User: How does this antibody Fv sit on its target, the endoribonuclease YoeB?

Target: MKKIWFDEAWDDYIYWQAQDKKTIKRINALLKDIERNYFSGIGKPEPLKGELSGFWSRRIDDTNRLLYRINNDTLEILSCRSHYDDK

Starting design: VH: QVQLVQSGAEVKKPGASVKVSCKASGYQFILYAIHWVRQAPGQGLEWMGRISMFRGTTKYAPRLQDRVTMTRDTSTSTVYMELSSLRSEDTAVYYCARDNSISSRYGSALAYWGQGTTVTVSS VL: DVVMTQSPLSLPVTLGQPASISCKSSQSLLDSNGINFLNWFQQRPGQSPRRLIYKASERASGVPDRFSGSGSGTDFTLKISRVEAEDVGVYYCMQRFQFPFTFGQGTRLEIK

Predicted complex (target, then binder):
């Protein structure tokens, strides 16, 4: 499955590679699970609303979320650090 | 249709600052980065930096990083570029340009350009 | 910074004849996936730049097929198979392999 990283999402991923192997391992597990099931599975997948309508959230840990969407069978990763609150 | 509409021409004295706006429409604003590129009279293009909209994260050209600030207002879909401590060599046309891809690392860039803003720095 | 060097800087061409512009980078623009991070832009007199070619060889939407890009690594070429009057302007290559993004000096195409 092809992945496209938003610039800030790629910066997040590189940050985790340098800082915390457990967090990067969790992110990788979420990415693999998304390939099997786009909108269900581990990390409590939830759709986002508002200006991020079409995006989904999966839980990395208490503080961090993986934000993504599927576009023409391509996984587009918006963020994998911090918590986005939408309306 | 994607549109980038820039603020009007500016005349400034050396040592002043200028703030150019770029209003975006026709797409989901927070998903695409905006780049700023300038062109001095009779000269080539110089990349100044870019701002990624989701968190407002910036990358600046090292030659300008002490003087340039890029910000965005998601409520008005507007990007700003501010250049401080102006010199005569900052006289140029300033362009905003949108990335064609949601990621600047995947081979497509600067597909959509604003009309340009002329900034003249003279004493 | 990656230095982008264009040649020629001035290119007078007879209408209907081919044109070729060279762009060389100070380091490879080819990534591990085989993608060349090189773009070509056209700037007509008095206008904003317009993207012509991306990924070294991919023609942007709405660009006539007389424009083609080729090359890999450090050596790239923009070709116009048959120059038309509307092709007058300055052509820039740009690398986006690493920050800061950098442009070539530009090649001014004129009709003889």

Model: The heavy chain (HC) makes the contacts, with none from the light chain (LC); numbering runs sequentially along each chain. In CDR-H2, HC Phe54 rests against target Leu67, Leu78, Ser79 and Tyr84, while HC Arg55 forms a salt bridge with target Asp12. CDR-H1 lies over target Phe6, Glu51 and Phe55, and CDR-H3 follows the target from Ile4 to Trp10. All structures and outcomes here are computed predictions, not laboratory measurements.

User: Taking the best design so far as the reference at each step, what does HC L31V/S52T do?

Model: It ranks higher and becomes the reference. HC Val31 keeps leucine's contacts with target Phe6 and Phe55 and adds Arg69. HC Thr52 lies against target Glu8 as serine does, but also hydrogen-bonds to it. Elsewhere, HC Phe54 reaches target Leu52, and framework HC Thr74 hydrogen-bonds to target Glu51. The beta-branched side chains may seat the loops better, though neither substitution can take the credit alone.

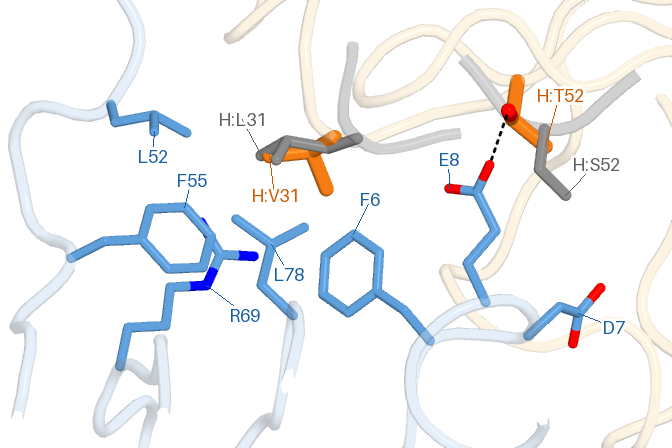
HC L31V/S52T, with old side chains gray, new ones orange and target residues, including Phe6, Glu8, Phe55 and Arg69, blue. Throughout, dashed lines are the polar contacts of just the one model drawn; the text counts only contacts that most of the models share.

User: What about HC I30Y/T57L?

Model: Computed binding goes down. HC Tyr30 extends isoleucine's contact with target Leu52 to Glu51 and Tyr84, but HC Leu57 cannot make threonine's hydrogen bond to target Glu8. HC Val31 also leaves target Arg69, and HC Thr74 loses target Glu51. The added packing seems not to repay these losses.

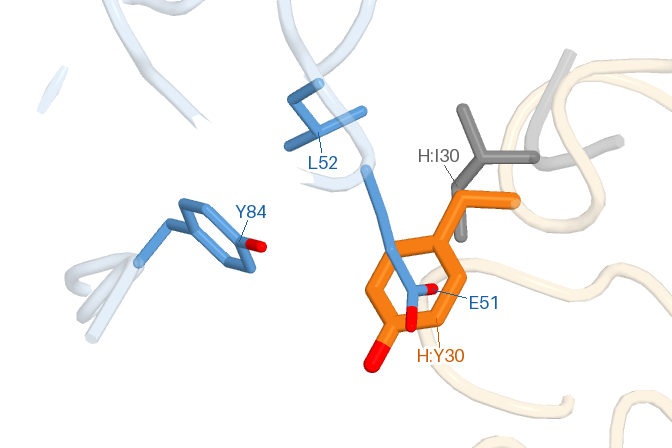
HC I30Y beside target Glu51, Leu52 and Tyr84.

User: How does HC F54V/R55N fare?

Model: It ranks far lower, and the binder cannot be placed reliably. In the reference, HC Phe54 covers a leucine-rich patch, while HC Arg55 lies along target Glu8, pairs with Asp12 and hydrogen-bonds to Ser79 and the Arg81 backbone. Valine and asparagine are probably too short for those jobs, and asparagine lacks the charge.

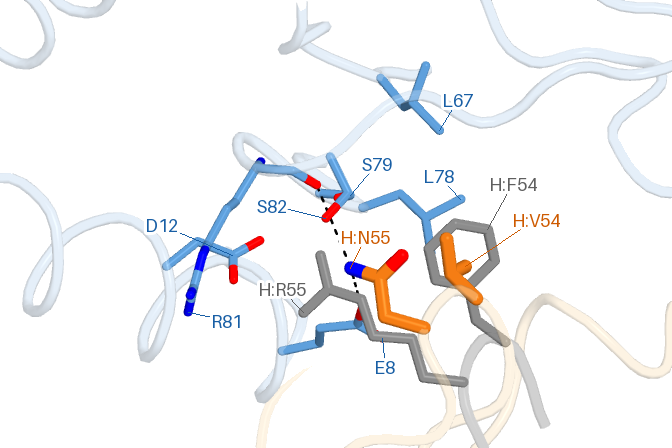
HC F54V/R55N with target Asp12, Leu67, Leu78, Ser79 and Arg81.

User: And HC T52R/R55N?

Model: Computed binding drops sharply, leaving no dependable pose to inspect. The pair removes both the HC Thr52 hydroxyl that bonds to target Glu8 and the HC Arg55 charge facing target Asp12. An arginine elsewhere in the loop apparently does not compensate.

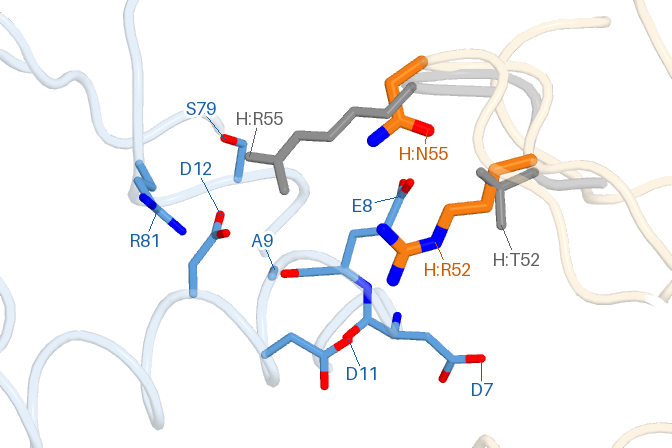
HC T52R/R55N laid onto the reference pose, near target Asp7, Glu8 and Asp12.

User: What happens with HC F54G/T57K?

Model: This variant ranks far below the reference. HC Gly54 only grazes target Glu8 and Tyr84, giving up the ring's packing on Leu52, Leu67 and Leu78. HC Lys57 trades threonine's hydrogen bond to target Glu8 for a salt bridge with Asp12. That ion pair seems a poor exchange for covering the hydrophobic patch.

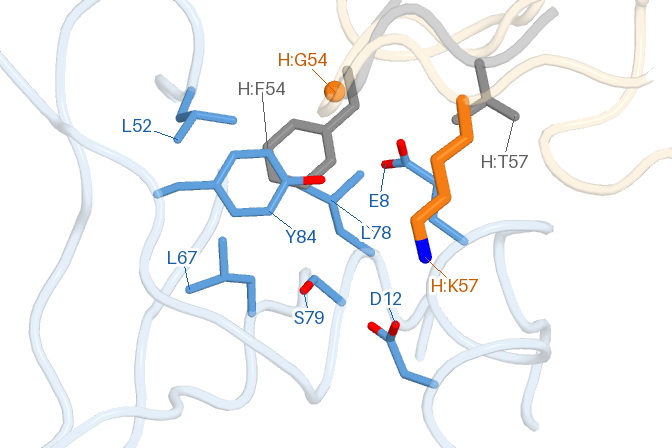
HC F54G/T57K with target Glu8, Asp12, Leu52, Leu67, Leu78 and Tyr84.

User: What does HC Y106L do in CDR-H3?

Model: Computed binding goes up, and the substitution is carried forward. Tyrosine rests on target Ile4, whereas HC Leu106 only brushes it, and HC Arg50 loses its salt bridge with target Asp7. These contacts do not explain the gain.

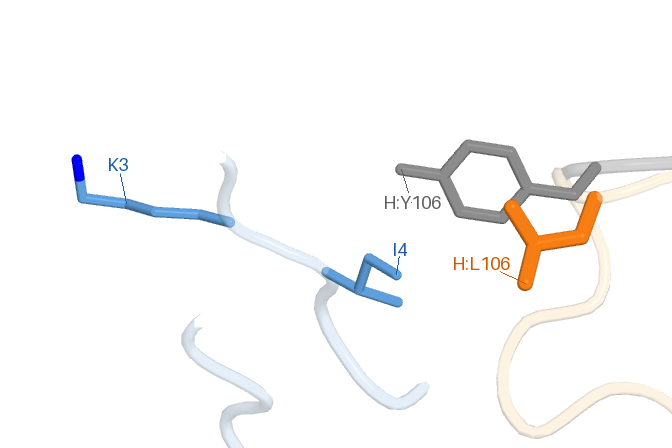
HC Y106L near target Lys3 and Ile4.

User: How about HC F54M?

Model: It ranks much lower. Methionine keeps target Leu78 and Tyr84 but loses Leu52, Leu67 and Ser79, and HC Val31 slips off target Arg69. As a lone substitution, it suggests that hydrophobicity is not enough here: a broad, rigid ring probably spans the patch better than a flexible chain.

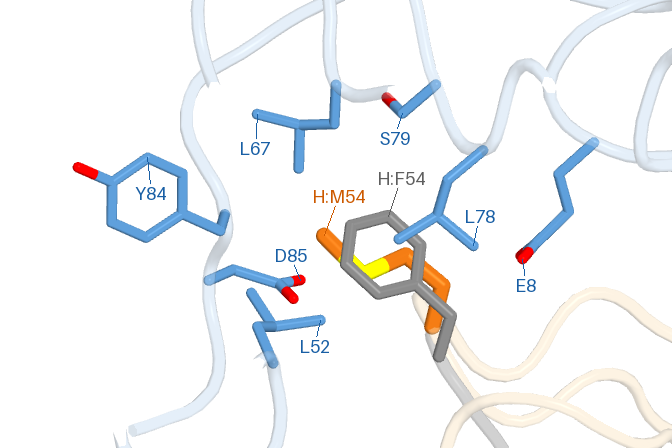
HC F54M among target Leu52, Leu67, Leu78, Ser79 and Tyr84.

User: And HC I102Y?

Model: Computed binding falls. Tyrosine retains isoleucine's contacts with target Ile4, Phe6 and Glu76 and adds a hydrogen bond to Glu76, while HC Val31 loses target Arg69. The larger ring may disturb neighbouring packing, so an extra hydrogen bond need not mean a better interface.

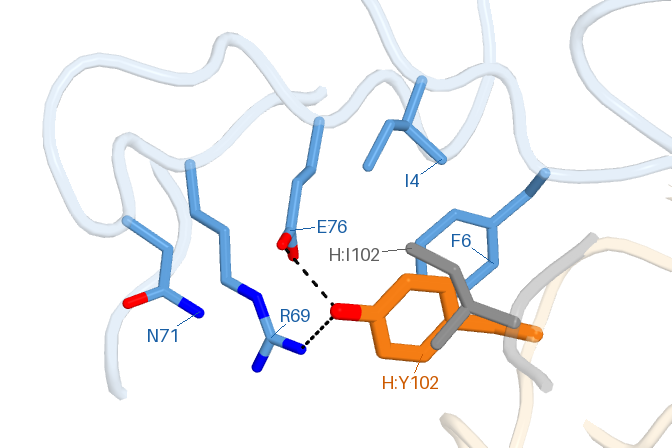
HC I102Y with target Ile4, Phe6, Arg69 and Glu76.

User: Where does HC V31F/R55H land?

Model: Far lower in the ranking, with no trustworthy pose. Phenylalanine may crowd the spot where HC Val31 meets target Phe6, Phe55 and Arg69. Histidine, shorter than arginine and mostly neutral, is unlikely to preserve the salt bridge to target Asp12. Either or both could be responsible.

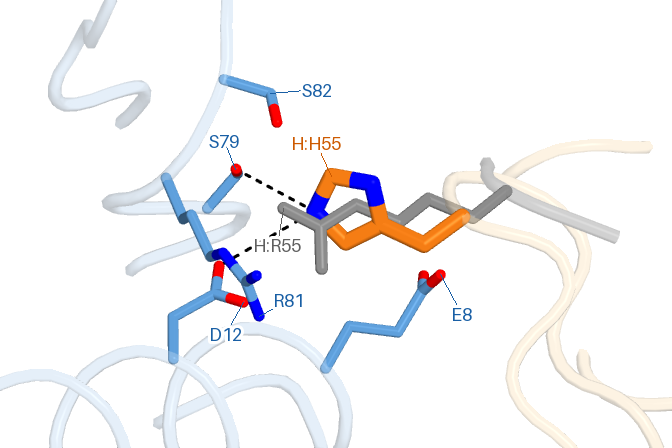
HC R55H near target Glu8, Asp12, Ser79 and Arg81.

User: What comes of HC R55A/S103M?

Model: Computed binding goes down steeply. HC Ala55 loses arginine's whole polar network and just skims target Glu8. HC Met103 leans on target Ile4 and Trp5 but gives up serine's hydrogen bond to the Trp5 backbone. Both positions shed directional interactions, a plausible reason for the drop.

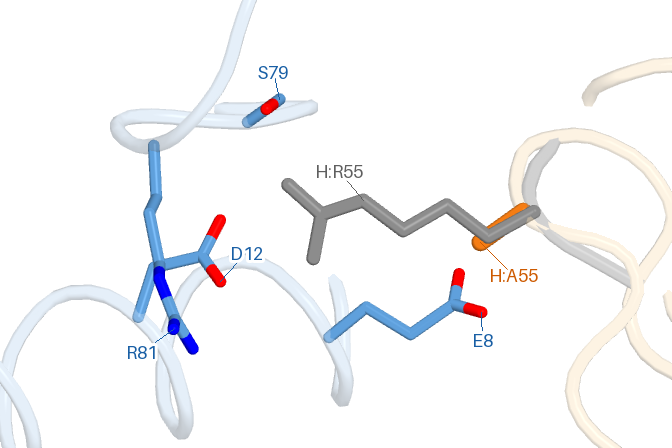
HC R55A with target Glu8, Asp12, Ser79 and Arg81.

User: How does HC I30M/R105I compare?

Model: It ranks lower. HC Met30 keeps target Leu52 and adds Glu51. HC Arg105 has only glancing contact with target Trp5 and Asp7 in this reference, and isoleucine makes no lasting contact. Removing a positive charge near target Asp7 may matter, but the contacts offer little explanation.

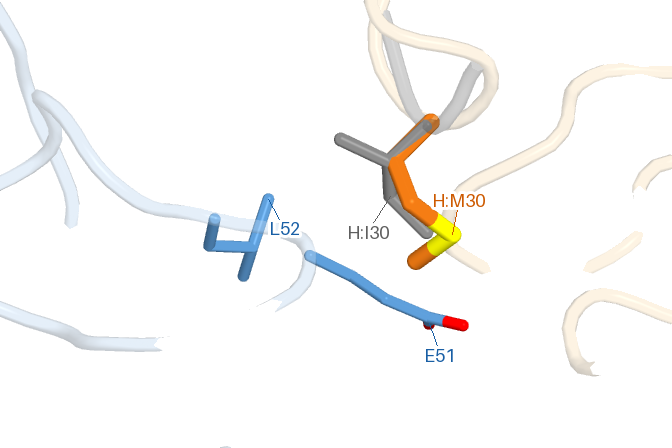
HC I30M beside target Glu51 and Leu52.

User: What about a substitution in each chain, HC R50S/LC R96D?

Model: The pair ranks higher and joins the reference. Neither HC position 50 nor LC position 96, in CDR-L3, holds a stable target contact just before or after this step. However, HC Arg105 gains a salt bridge with target Asp7. Reducing the surrounding positive charge may let that arginine settle there, an indirect effect that cannot be assigned to either substitution.

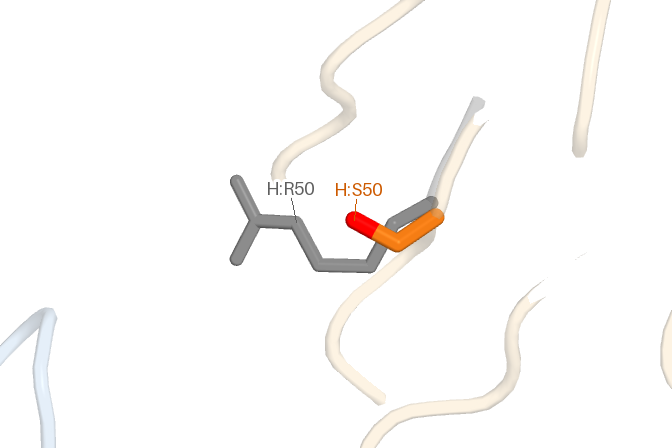
HC R50S, with no target residue close enough to draw.

User: And HC T52R/L106K?

Model: Computed binding goes down. HC Arg52 gains a salt bridge with target Asp7 but forfeits threonine's hydrogen bond to Glu8. HC Lys106 leaves target Ile4, which leucine rests against in the current reference, and HC Ser103 loses its bond to the target Trp5 backbone. Adding positive charge near an acidic surface seems insufficient when the local fit suffers.

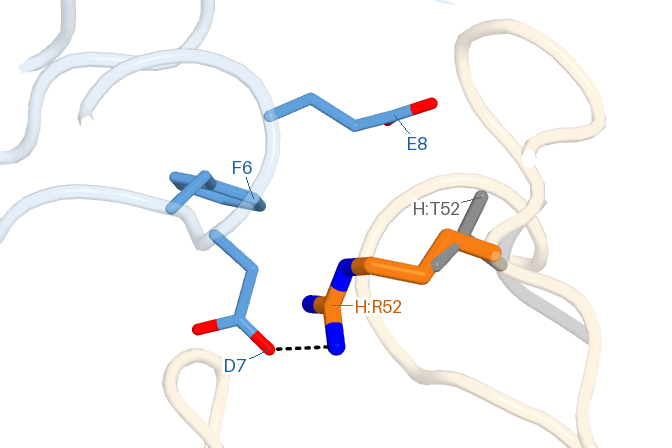
HC T52R beside target Phe6, Asp7 and Glu8.

User: What does HC T52N/R55N give?

Model: It ranks far lower, and its placement on the target is too uncertain to read. Asparagine can hydrogen-bond, but at HC position 55 it presumably lacks the reach and charge to link target Asp12, Ser79 and Arg81. Replacing HC Thr52 beside target Glu8 may add to the cost.

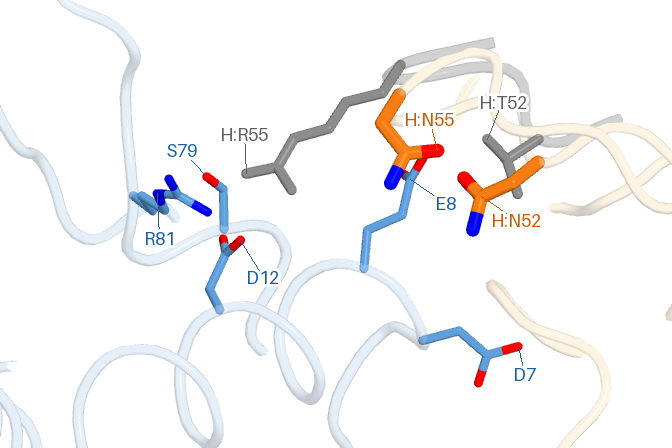
HC T52N/R55N laid onto the reference pose, near target Glu8, Asp12, Ser79 and Arg81.

User: How does HC S104T do?

Model: Computed binding is essentially unchanged, so the reference keeps serine. Threonine preserves the backbone and side-chain hydrogen bonds to target Asp7 and adds some packing against it. The shared hydroxyl appears to be what counts.

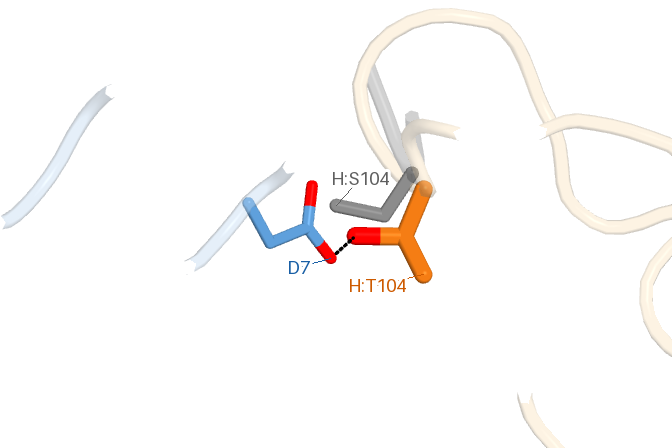
HC S104T beside target Asp7.

User: What about HC Q28N in CDR-H1?

Model: That one ranks lower. HC Gln28 hydrogen-bonds to the backbone of target Glu51 and Ser53, whereas asparagine only brushes that region. HC Ser103 also loses its bond to target Trp5. The amide is the same, but one methylene shorter it probably cannot reach.

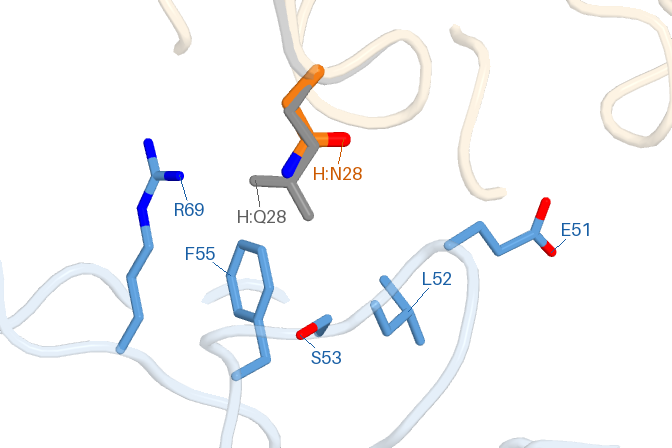
HC Q28N near target Glu51, Ser53, Phe55 and Arg69.

User: And HC F54Y/R55I?

Model: Computed binding declines. HC Tyr54 holds target Leu52, Leu67 and Leu78 but loses Ser79. HC Ile55 lies against target Glu8 and His83 without arginine's salt bridge or hydrogen bonds. The drop is milder than in the other steps replacing HC Arg55, perhaps because isoleucine supplies some packing beside a retained aromatic ring.

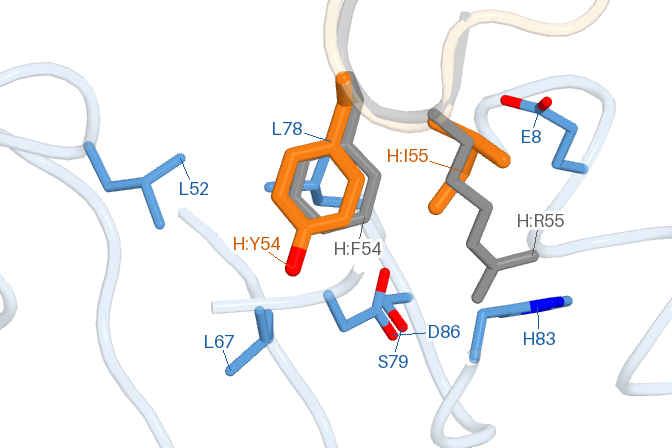
HC F54Y/R55I with target Glu8, Leu52, Leu67, Leu78 and His83.

User: What happens with HC R55G/I102M?

Model: It ranks much lower. HC Gly55 offers only a backbone hydrogen bond to target Glu8, while HC Met102 keeps isoleucine's partners, target Ile4, Phe6 and Glu76. HC Arg105 also lets go of target Trp5, Asp7 and Trp10. The contacts point toward the missing HC Arg55, though this step does not isolate it.

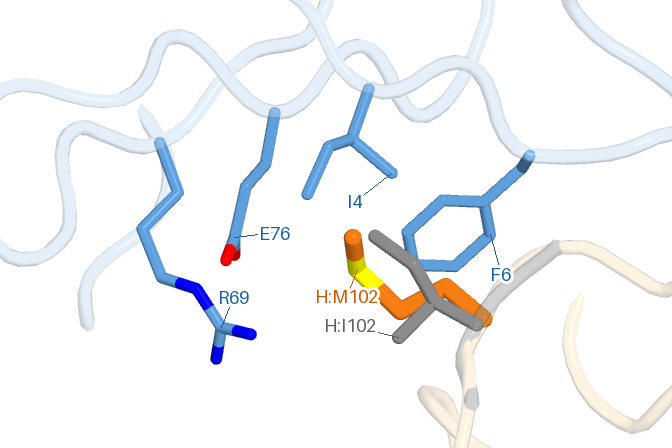
HC I102M with target Ile4, Phe6, Arg69 and Glu76.

User: Which design is best overall?

Model: The one carrying HC L31V/R50S/S52T/Y106L and LC R96D. It ranks far higher than the start, and its interface is predicted with confidence.

Its sequence: VH: QVQLVQSGAEVKKPGASVKVSCKASGYQFIVYAIHWVRQAPGQGLEWMGSITMFRGTTKYAPRLQDRVTMTRDTSTSTVYMELSSLRSEDTAVYYCARDNSISSRLGSALAYWGQGTTVTVSS VL: DVVMTQSPLSLPVTLGQPASISCKSSQSLLDSNGINFLNWFQQRPGQSPRRLIYKASERASGVPDRFSGSGSGTDFTLKISRVEAEDVGVYYCMQDFQFPFTFGQGTRLEIK

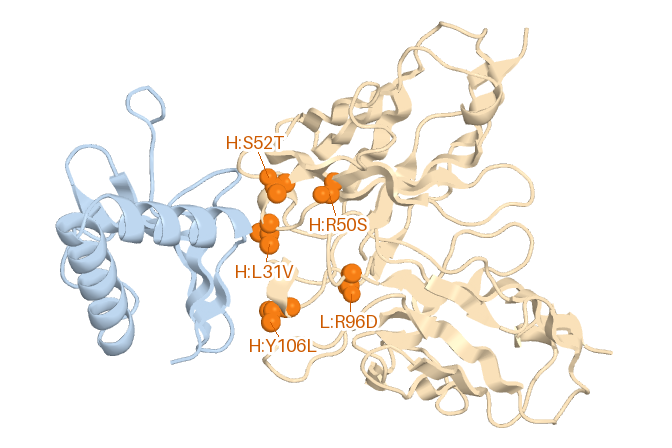
The whole final complex, with the target pale blue, the binder pale orange and side chains that differ from the start as orange spheres.

User: What does this target want from a binder?

Model: The predictions favor an aromatic anchor next to a long, positive side chain. HC Phe54 covers target Leu52, Leu67 and Leu78, and HC Arg55 links target Asp12, Ser79 and Arg81. Every variant replacing either ranks lower, although HC Arg55 is never changed alone.

Around them, the predictions favor small hydroxyl side chains: HC Thr52 and Thr57 at target Glu8, HC Ser103 at the target Trp5 backbone, and serine or threonine at HC position 104 facing target Asp7, where HC Arg105 adds a salt bridge. Aliphatic HC Val31, Ile102 and Leu106 suit the surface around target Ile4, Phe6 and Phe55, and HC Gln28 has the length to reach the target backbone. Charges outside the contact surface seem to matter too, as with HC Ser50 and LC Asp96 together.

They disfavor shortening the side chains that reach polar partners, removing the ring at HC position 54, putting tyrosine at HC position 102 or 106, and trading established hydrogen bonds for extra bulk or charge.